A nanobody against a Salinimicrobium cysteine-rich secretory protein family member

The binder covers a surface made of a helical face, a short stretch of strand and neighboring loops that carry glutamates. This surface belongs to a cysteine-rich secretory protein family protein from Salinimicrobium, and the binder is a nanobody of 113 residues.

Target sequence: MACSEDAIEEDSFLPPVSEYSLLEVELLGLVNNYRKDHGMAELGRLQEISQQAQLHSLHMAGAKEICHHNFGSRLKALKEQVGAKAMGENVAQGYRTSEAFFKAWLNSPHHKKIMEEENTHFGISAIQAEDKTYVTLIFIRK

Starting binder: QVQLQESGGGLVQAGGSLRLSCAASGNIFSNNLMGWYRQAPGKEREFVAAIRSSGFTLYADSVKGRFTISRDNAKNTVYLQMNSLKPEDTAVYYCASLRDGYWGQGTQVTVSS

Here is the predicted structure of the unmutated complex.
Amino acid sequence: MACSEDAIEEDSFLPPVSEYSLLEVELLGLVNNYRKDHGMAELGRLQEISQQAQLHSLHMAGAKEICHHNFGSRLKALKEQVGAKAMGENVAQGYRTSEAFFKAWLNSPHHKKIMEEENTHFGISAIQAEDKTYVTLIFIRK
Amino acid sequence: QVQLQESGGGLVQAGGSLRLSCAASGNIFSNNLMGWYRQAPGKEREFVAAIRSSGFTLYADSVKGRFTISRDNAKNTVYLQMNSLKPEDTAVYYCASLRDGYWGQGTQVTVSS
């Protein structure tokens, strides 16, 4: 009766992968390639995480500054929505390529540690405002 | 050159409604993530609402339940329906293309008590 082909197109309200920007897709790939190359588990993407990242990147783009404001609220939401037990967050602004964002985090001991921690899933949002891109990358352990 | 044009602003009593429109040139930007921001004098520019081409929407907590963002992809137009307006909603409202970084010139909304 119900067709399995129709069930493929969506399981939530979040946009499909095709609506992620090239920068977002590439940056998630760089993180997973780094983790794999260093013997760590690759992370899965969760729509709920990317939604929280998007709200925060939208905030940073409005304020024209990076910050971790409302980190606790994002963690609370992810605990409720997907059972997150821990959360890490990297933010950045002003680079022009996914590789530049990634290298910036890799060259920062704090941000590098967050990318290396024992986690299971991640999500991302990059928002362009004027001449700058604001990026939030969130990691959780379920 | 930015080709986003807001309209629909004006003066309205508290509790009233306004609908903002943002017409976009189809030849300049992607409309896969469109949004509204606002800025009151002396305050930080703040996020209001965003909508993806898929129809998925996001709202700031301060407007959730009162404002509705929508889009008409055939007309390259984004709308912001603002209900139950409060004096705190007084601001210049800006439309933005959030993947391309283009912004409109803004439209003034003034909510009197």
């Amino acid at each position: 009766m119900a067709c399995s082909e129709d069930a493929i197109e969506e399981d939530s309200f979040l946009p499909p992968v095709s609506e992620y920007s090239l920068l977002e897709v590439e940056l998630l790939g760089l993180v997973n390639n780094y983790r794999k190359d260093h013997g760590m588990a690759e992370l899965g993407r969760l729509q709920e995480i990317s939604q929280q990242a998007q709200l925060h990147s939208l905030h940073m783009a409005g304020a024209k500054e990076i910050c971790h404001h409302n980190f606790g609220s994002r963690l609370k939401a992810l605990k409720e929505q997907v059972g997150a037990k821990a959360m890490g967050e990297n933010v950045a602004q002003g680079y022009r390529t996914s590789e530049a964002f990634f290298k910036a985090w890799l060259n920062s001991p704090h941000h590098k540690k967050i990318m290396e921690e024992e986690n299971t899933h991640f999500g991302i949002s990059a928002i362009q405002a004027e001449d700058k891109t604001y990026v939030t990358l969130i990691f959780i352990r379920k | 050159q930015v080709q986003l044009q807001e309209s629909g602003g004006g003066l309205v009593q508290a509790g009233g409604s306004l609908r903002l429109s943002c017409a976009a040139s189809g030849n300049i930007f992607s409309n896969n993530l469109m949004g509204w921001y606002r800025q009151a004098p002396g305050k930080e520019r703040e996020f209001v609402a965003a909508i993806r081409s898929s129809g998925f929407t996001l709202y700031a907590d301060s407007v959730k339940g009162r404002f509705t963002i929508s889009r008409d992809n055939a007309k390259n137009t984004v709308y912001l329906q603002m209900n139950s307006l409060k004096p705190e909603d007084t601001a210049v409202y800006y439309c933005a293309s959030l993947r391309d970084g283009y912004w409109g010139q803004g439209t003034q909304v003034t909510v009197s008590s």

Numbering runs sequentially along each chain and follows no antibody scheme. Every structure and outcome here is computed, and none is measured in a laboratory. Each mutant makes its swaps in the running best binder, which at first is the starting design.

1. Q: The binder's Asn32, in CDR1, grazes target Glu19, and its Leu58, in CDR2, rests against target Gln54 and Leu55. Could you tell me whether N32L+L58M improves predicted affinity? A: Yes, predicted affinity improves, and this mutant becomes the running best. Leu32 only brushes target Ser18, while Met58 keeps the helix contacts and also reaches the target's own Leu58. The longer side chain may cover more nonpolar surface, though neither swap is tested alone.

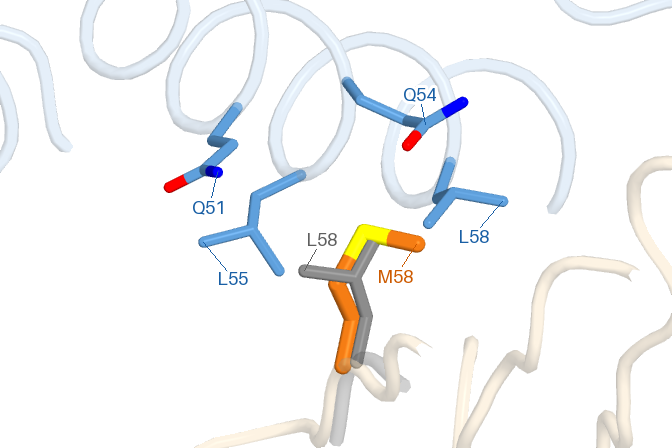
L58M beside target Gln51, Gln54, Leu55 and Leu58, with the old side chain gray, the new one orange and the target's residues blue. Throughout, dashed lines are the polar contacts of just the one model drawn; the discussion ignores those that don't recur across predictions.

2. Q: In CDR3, Arg99 forms a salt bridge with target Glu24 and a hydrogen bond to the backbone of target Ala126. Does R99Y make a better, worse or equivalent binder in the model? A: A worse predicted binder, so Arg99 stays. Tyr99 lies against target Ser21 and Glu24 and hydrogen bonds to the latter. Binder Arg52 gains a bond to the backbone of target Glu19, but binder Gly101 and Trp103 lose their hydrogen bonds to target Glu130. A neutral ring probably cannot replace a positive charge at this acidic spot.

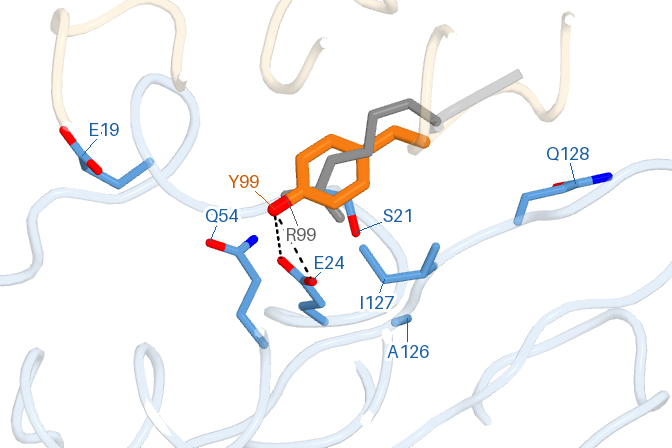
R99Y among target Glu19, Ser21, Glu24 and Ala126.

3. Q: Binder Leu32 brushes target Ser18, and Met58 meets target Gln54, Leu55 and Leu58. Is L32N+M58F predicted to bind more strongly than the running best? A: Yes, it is modelled as stronger, and both swaps carry forward. The restored Asn32 has no lasting contact, while Phe58 keeps methionine's partners and adds target Gln51. This design differs from the start only by L58F, so the gain over the start belongs to phenylalanine, whose broad ring probably covers the helix more fully.

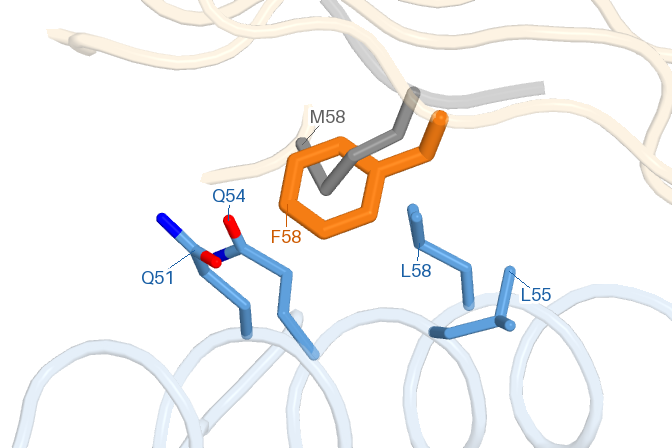
M58F against target Gln51, Gln54, Leu55 and Leu58.

4. Q: Ser54, in CDR2, just reaches target Glu19. Would you tell me whether S54E improves computed affinity? A: No, computed affinity drops, and Ser54 is kept. Glu54 puts a negative charge close to target Glu19, so repulsion is the likely cause.

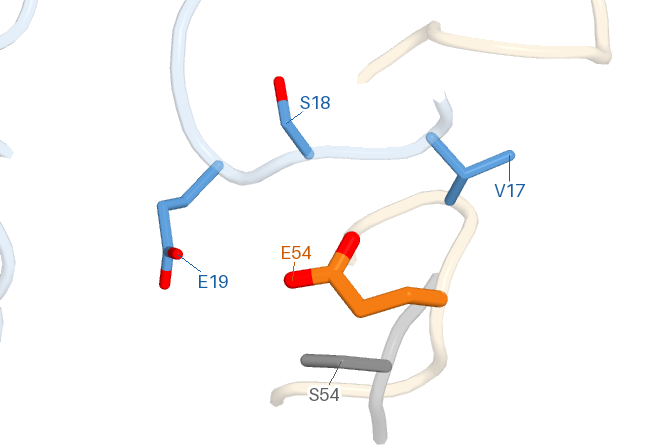
S54E near target Val17, Ser18 and Glu19.

5. Q: In CDR2, Arg52 makes a salt bridge with target Glu19 and a hydrogen bond to target Gln54, while Phe56 leans on target Gln51. How does R52H+F56Y compare: better, worse or equivalent? A: It is predicted to be a far worse binder and is set aside. The model cannot place it reliably, so its contacts are unknown. Histidine, shorter and mostly neutral, would probably give up the salt bridge, but the added hydroxyl of Tyr56 may also matter.

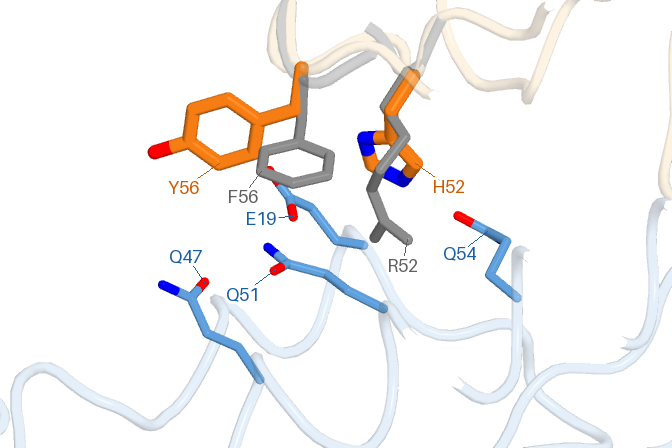
R52H+F56Y laid onto the earlier design's pose, with target Glu19, Gln51 and Gln54.

6. Q: Binder Asn32 has no regular partner, and Gly101, in CDR3, skims target Gln128, Ala129 and Glu130. Is N32T+G101K a stronger predicted binder than the running best? A: No, it is predicted to be far weaker, and neither swap is kept. Thr32 also lacks a partner, Lys101 lies against target Glu130, and binder Arg99 loses its bond to the backbone of target Ala126. Although lysine's charge suits a glutamate, a side chain here may distort CDR3. An effect of Thr32 cannot be excluded.

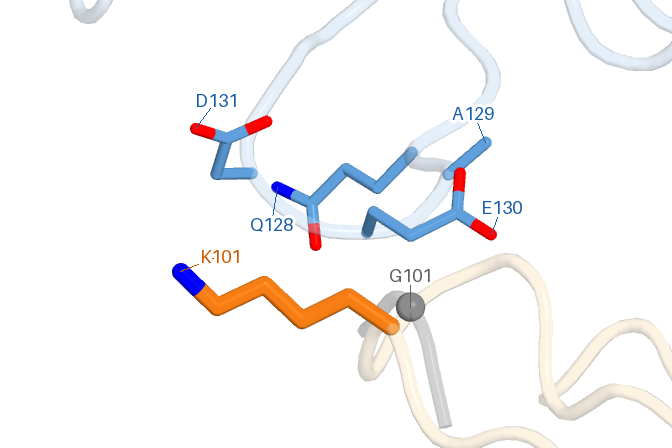
G101K beside target Gln128, Ala129, Glu130 and Asp131.

7. Q: Binder Phe56 rests on target Gln51, and Gly101 lightly meets target Gln128 through Glu130. Can you say whether F56N+G101F improves expected affinity? A: No, expected affinity drops sharply, and the running best stands. No dependable bound arrangement emerges. Crowding where the glycine was is a plausible cause, but it cannot be separated from the change at position 56.

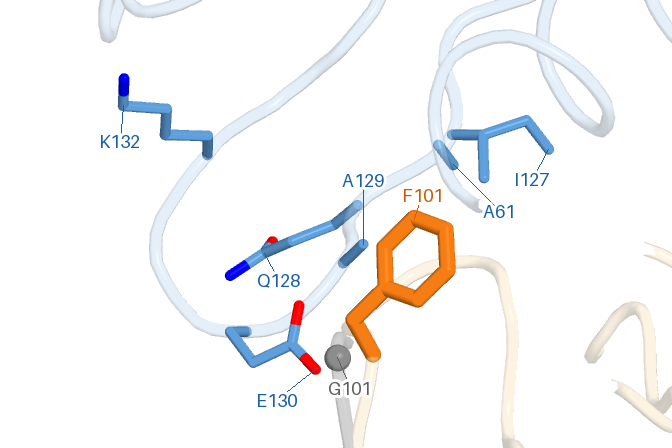
G101F laid onto the earlier design's pose, near target Ala61, Gln128, Ala129 and Glu130.

8. Q: Leu33, in CDR1, makes glancing contact with target Gln54, Leu58 and Ile127. Is L33I better, worse or equivalent? A: It is a better predicted binder and becomes the running best. Ile33 only grazes target Gln54 and Ile127, so its own contacts do not explain the gain. Elsewhere, binder Arg99 now rests on target Ser21, and the backbone of binder Asp100 hydrogen bonds to target Gln128. Isoleucine may help indirectly, by settling CDR3 against the target.

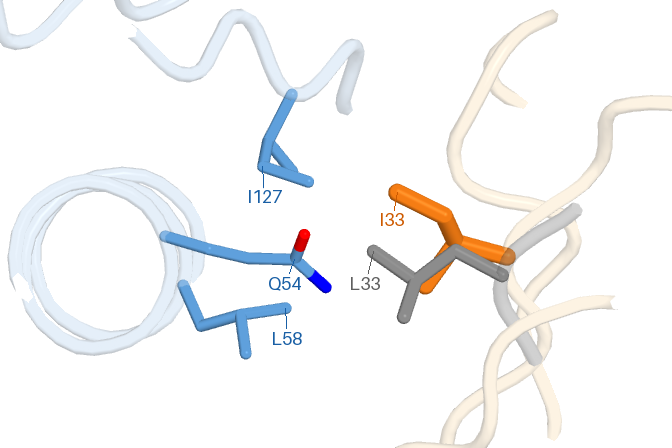
L33I with target Gln54, Leu58 and Ile127.

9. Q: Binder Phe58 covers target Gln51, Gln54, Leu55 and Leu58, and Gly101 now shares a backbone hydrogen bond with target Glu130. Does F58Q+G101R bind more strongly than the running best in the model? A: No, modelled binding is far weaker, and both swaps are dropped. The mutant's position on the target is uncertain. A polar glutamine may cover the helix poorly, and arginine may strain a backbone suited to glycine. Either or both could be responsible.

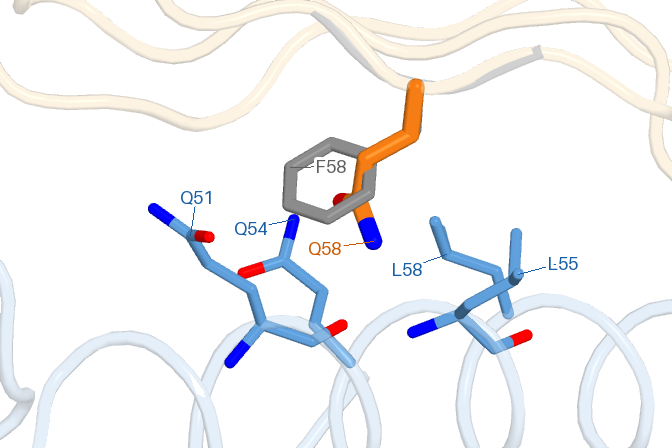
F58Q laid onto the earlier design's pose, facing target Gln51, Gln54, Leu55 and Leu58.

10. Q: Binder Arg52 pairs with the charge of target Glu19 and hydrogen bonds to its backbone and to target Gln54. Binder Arg99 pairs with target Glu24, touches Ser21 and bonds to the target backbone at Glu19 and Ala126. Could you tell me whether R52K+R99I improves predicted affinity? A: No, predicted affinity falls steeply, so both arginines stay. The model offers no trustworthy complex. Lysine keeps the charge but lacks arginine's wide hydrogen bonding tip, and isoleucine has neither, so each swap could weaken this polar network.

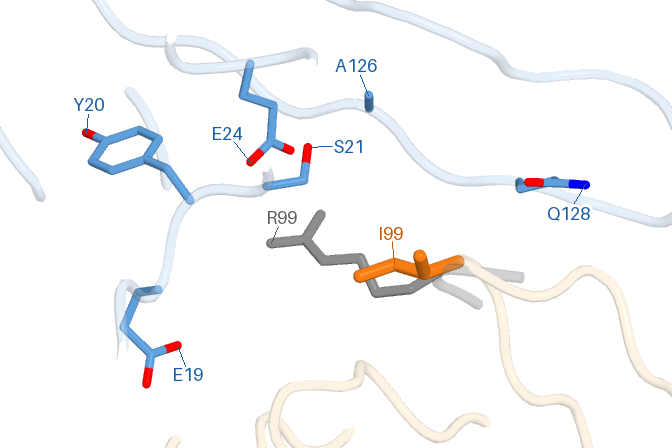
R99I laid onto the earlier design's pose, with target Glu19, Ser21, Glu24 and Ala126.

11. Q: Ala50, in CDR2, sits against target Leu58. How would you rate A50L: better, worse or equivalent? A: It is computed to be a far worse binder, and Ala50 remains. No reliable placement is available to show why. Leucine's particular shape may fit poorly here, since binder Phe47 and Phe58 also gather around target Leu58.

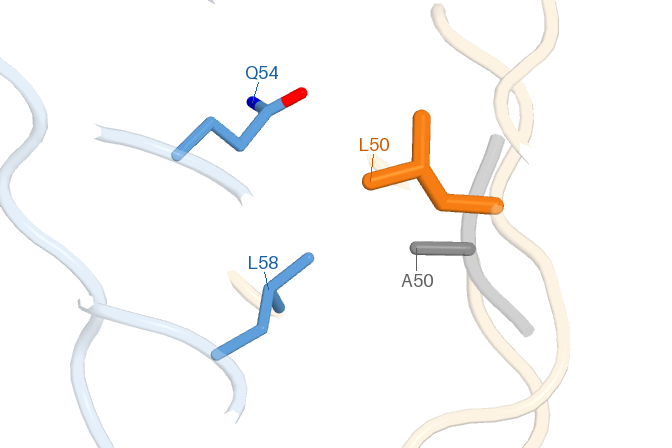
A50L next to target Gln54 and Leu58.

12. Q: Asn31, in CDR1, brushes target Ser18, and Ser97, in CDR3, grazes target Gln128. Is N31F+S97P expected to bind more strongly than the running best? A: No, it is expected to be far weaker and is not kept. The model finds no convincing way to seat it. Proline restricts the backbone and could bend CDR3 away from the target strand, although the bulky Phe31 could equally be responsible.

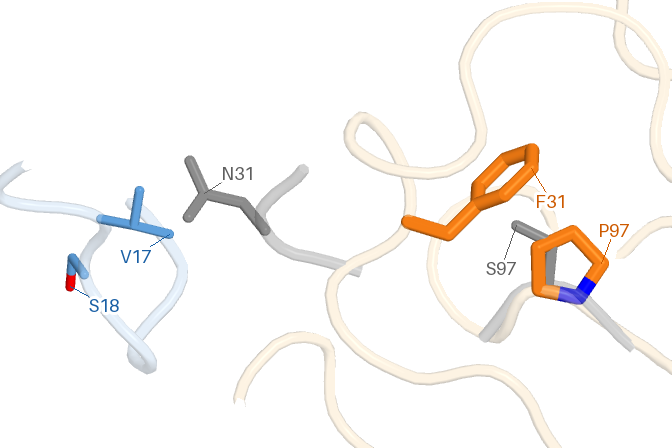
N31F+S97P laid onto the earlier design's pose, with target Val17 and Ser18.

13. Q: Binder Asn31 skims target Ser18, while Leu98, in CDR3, presses on target Ile127 and shares a backbone hydrogen bond with target Gln128. Would you say whether N31F+L98F improves modelled affinity? A: No, modelled affinity drops a long way, leaving the running best unchanged. The complex is too uncertain to read contacts from. A ring at position 98 may disturb the backbone pairing, but N31F is shared with the previous mutant and could account for both results.

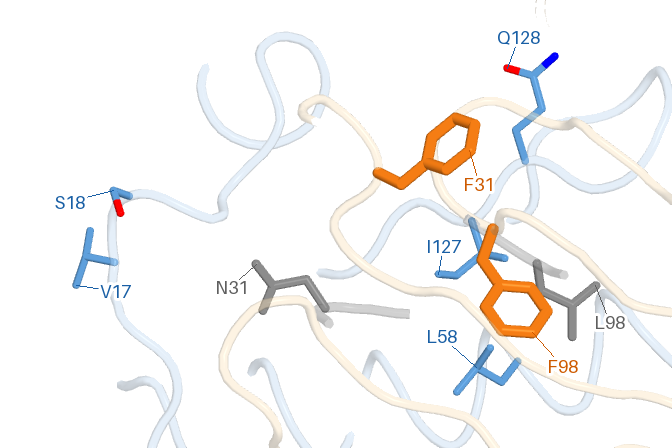
N31F+L98F with target Ser18, Leu58, Ile127 and Gln128.

14. Q: The methyl group of binder Ala50 meets target Leu58. Is A50Y better, worse or equivalent? A: It is a far worse predicted binder, so alanine stays. The model settles on no clear binding position. The large, rigid ring of tyrosine probably cannot fit against the helix here.

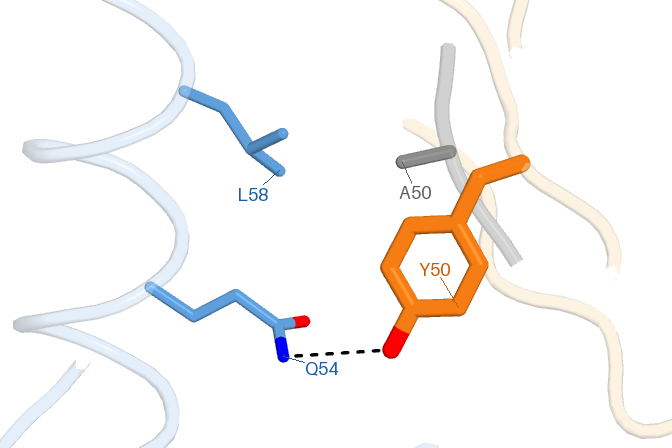
A50Y beside target Gln54 and Leu58.

15. Q: Binder Ala50 touches target Leu58, and Phe56 lies on target Gln51. Is A50I+F56I a stronger predicted binder than the running best? A: No, it is predicted to be about equivalent, and the running best is retained. Ile50 still touches target Leu58, while Ile56 has no lasting partner. Binder Tyr37 gains contact with target Leu58, and binder Glu44 no longer sits near the like charge of target Glu65, but Phe58 loses contact with target Leu55 and Leu58. These changes may cancel out. Isoleucine is as large as leucine, so shape may matter at position 50, unless F56I compensates.

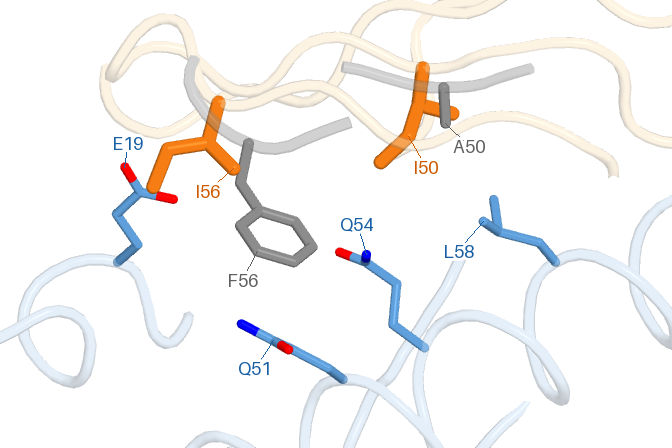
A50I+F56I with target Glu19, Gln51, Gln54 and Leu58.

The overall best is mutant 8, which differs from the start by L33I+L58F. It is predicted to bind far better than the starting design, and its interface is modelled with confidence.

Final binder: QVQLQESGGGLVQAGGSLRLSCAASGNIFSNNIMGWYRQAPGKEREFVAAIRSSGFTFYADSVKGRFTISRDNAKNTVYLQMNSLKPEDTAVYYCASLRDGYWGQGTQVTVSS

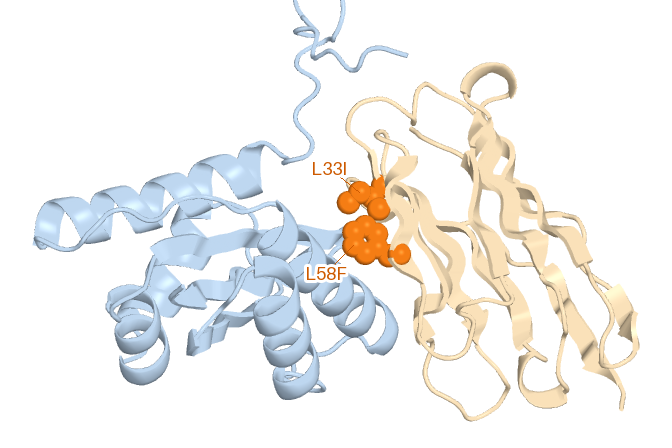
The whole final complex, with the target pale blue, the binder pale orange and the side chains changed by L33I+L58F as orange spheres.

On the target helix, the predictions favor broad nonpolar cover: phenylalanine at binder position 58, with Phe47 and Ala50 joining it around target Leu58. Isoleucine is preferred to leucine at binder position 33, probably for indirect reasons. On the acidic patch, they favor binder Arg52 and Arg99 facing target Glu19 and Glu24 respectively, with a small, neutral Ser54 nearby. Along the target strand and the loop after it, binder Leu98, Asp100 and Gly101 supply backbone hydrogen bonds. The framework also takes part through Tyr37, Glu44, Arg45 and Trp103, although no mutant tests those positions.

The predictions argue against glutamate at binder position 54, tyrosine at 99, and leucine or tyrosine at 50, where isoleucine is tolerated alongside F56I. They also favor leaving binder Asn31, Arg52, Ser97, Leu98 and Gly101 alone, with less certainty because each is changed only together with another residue.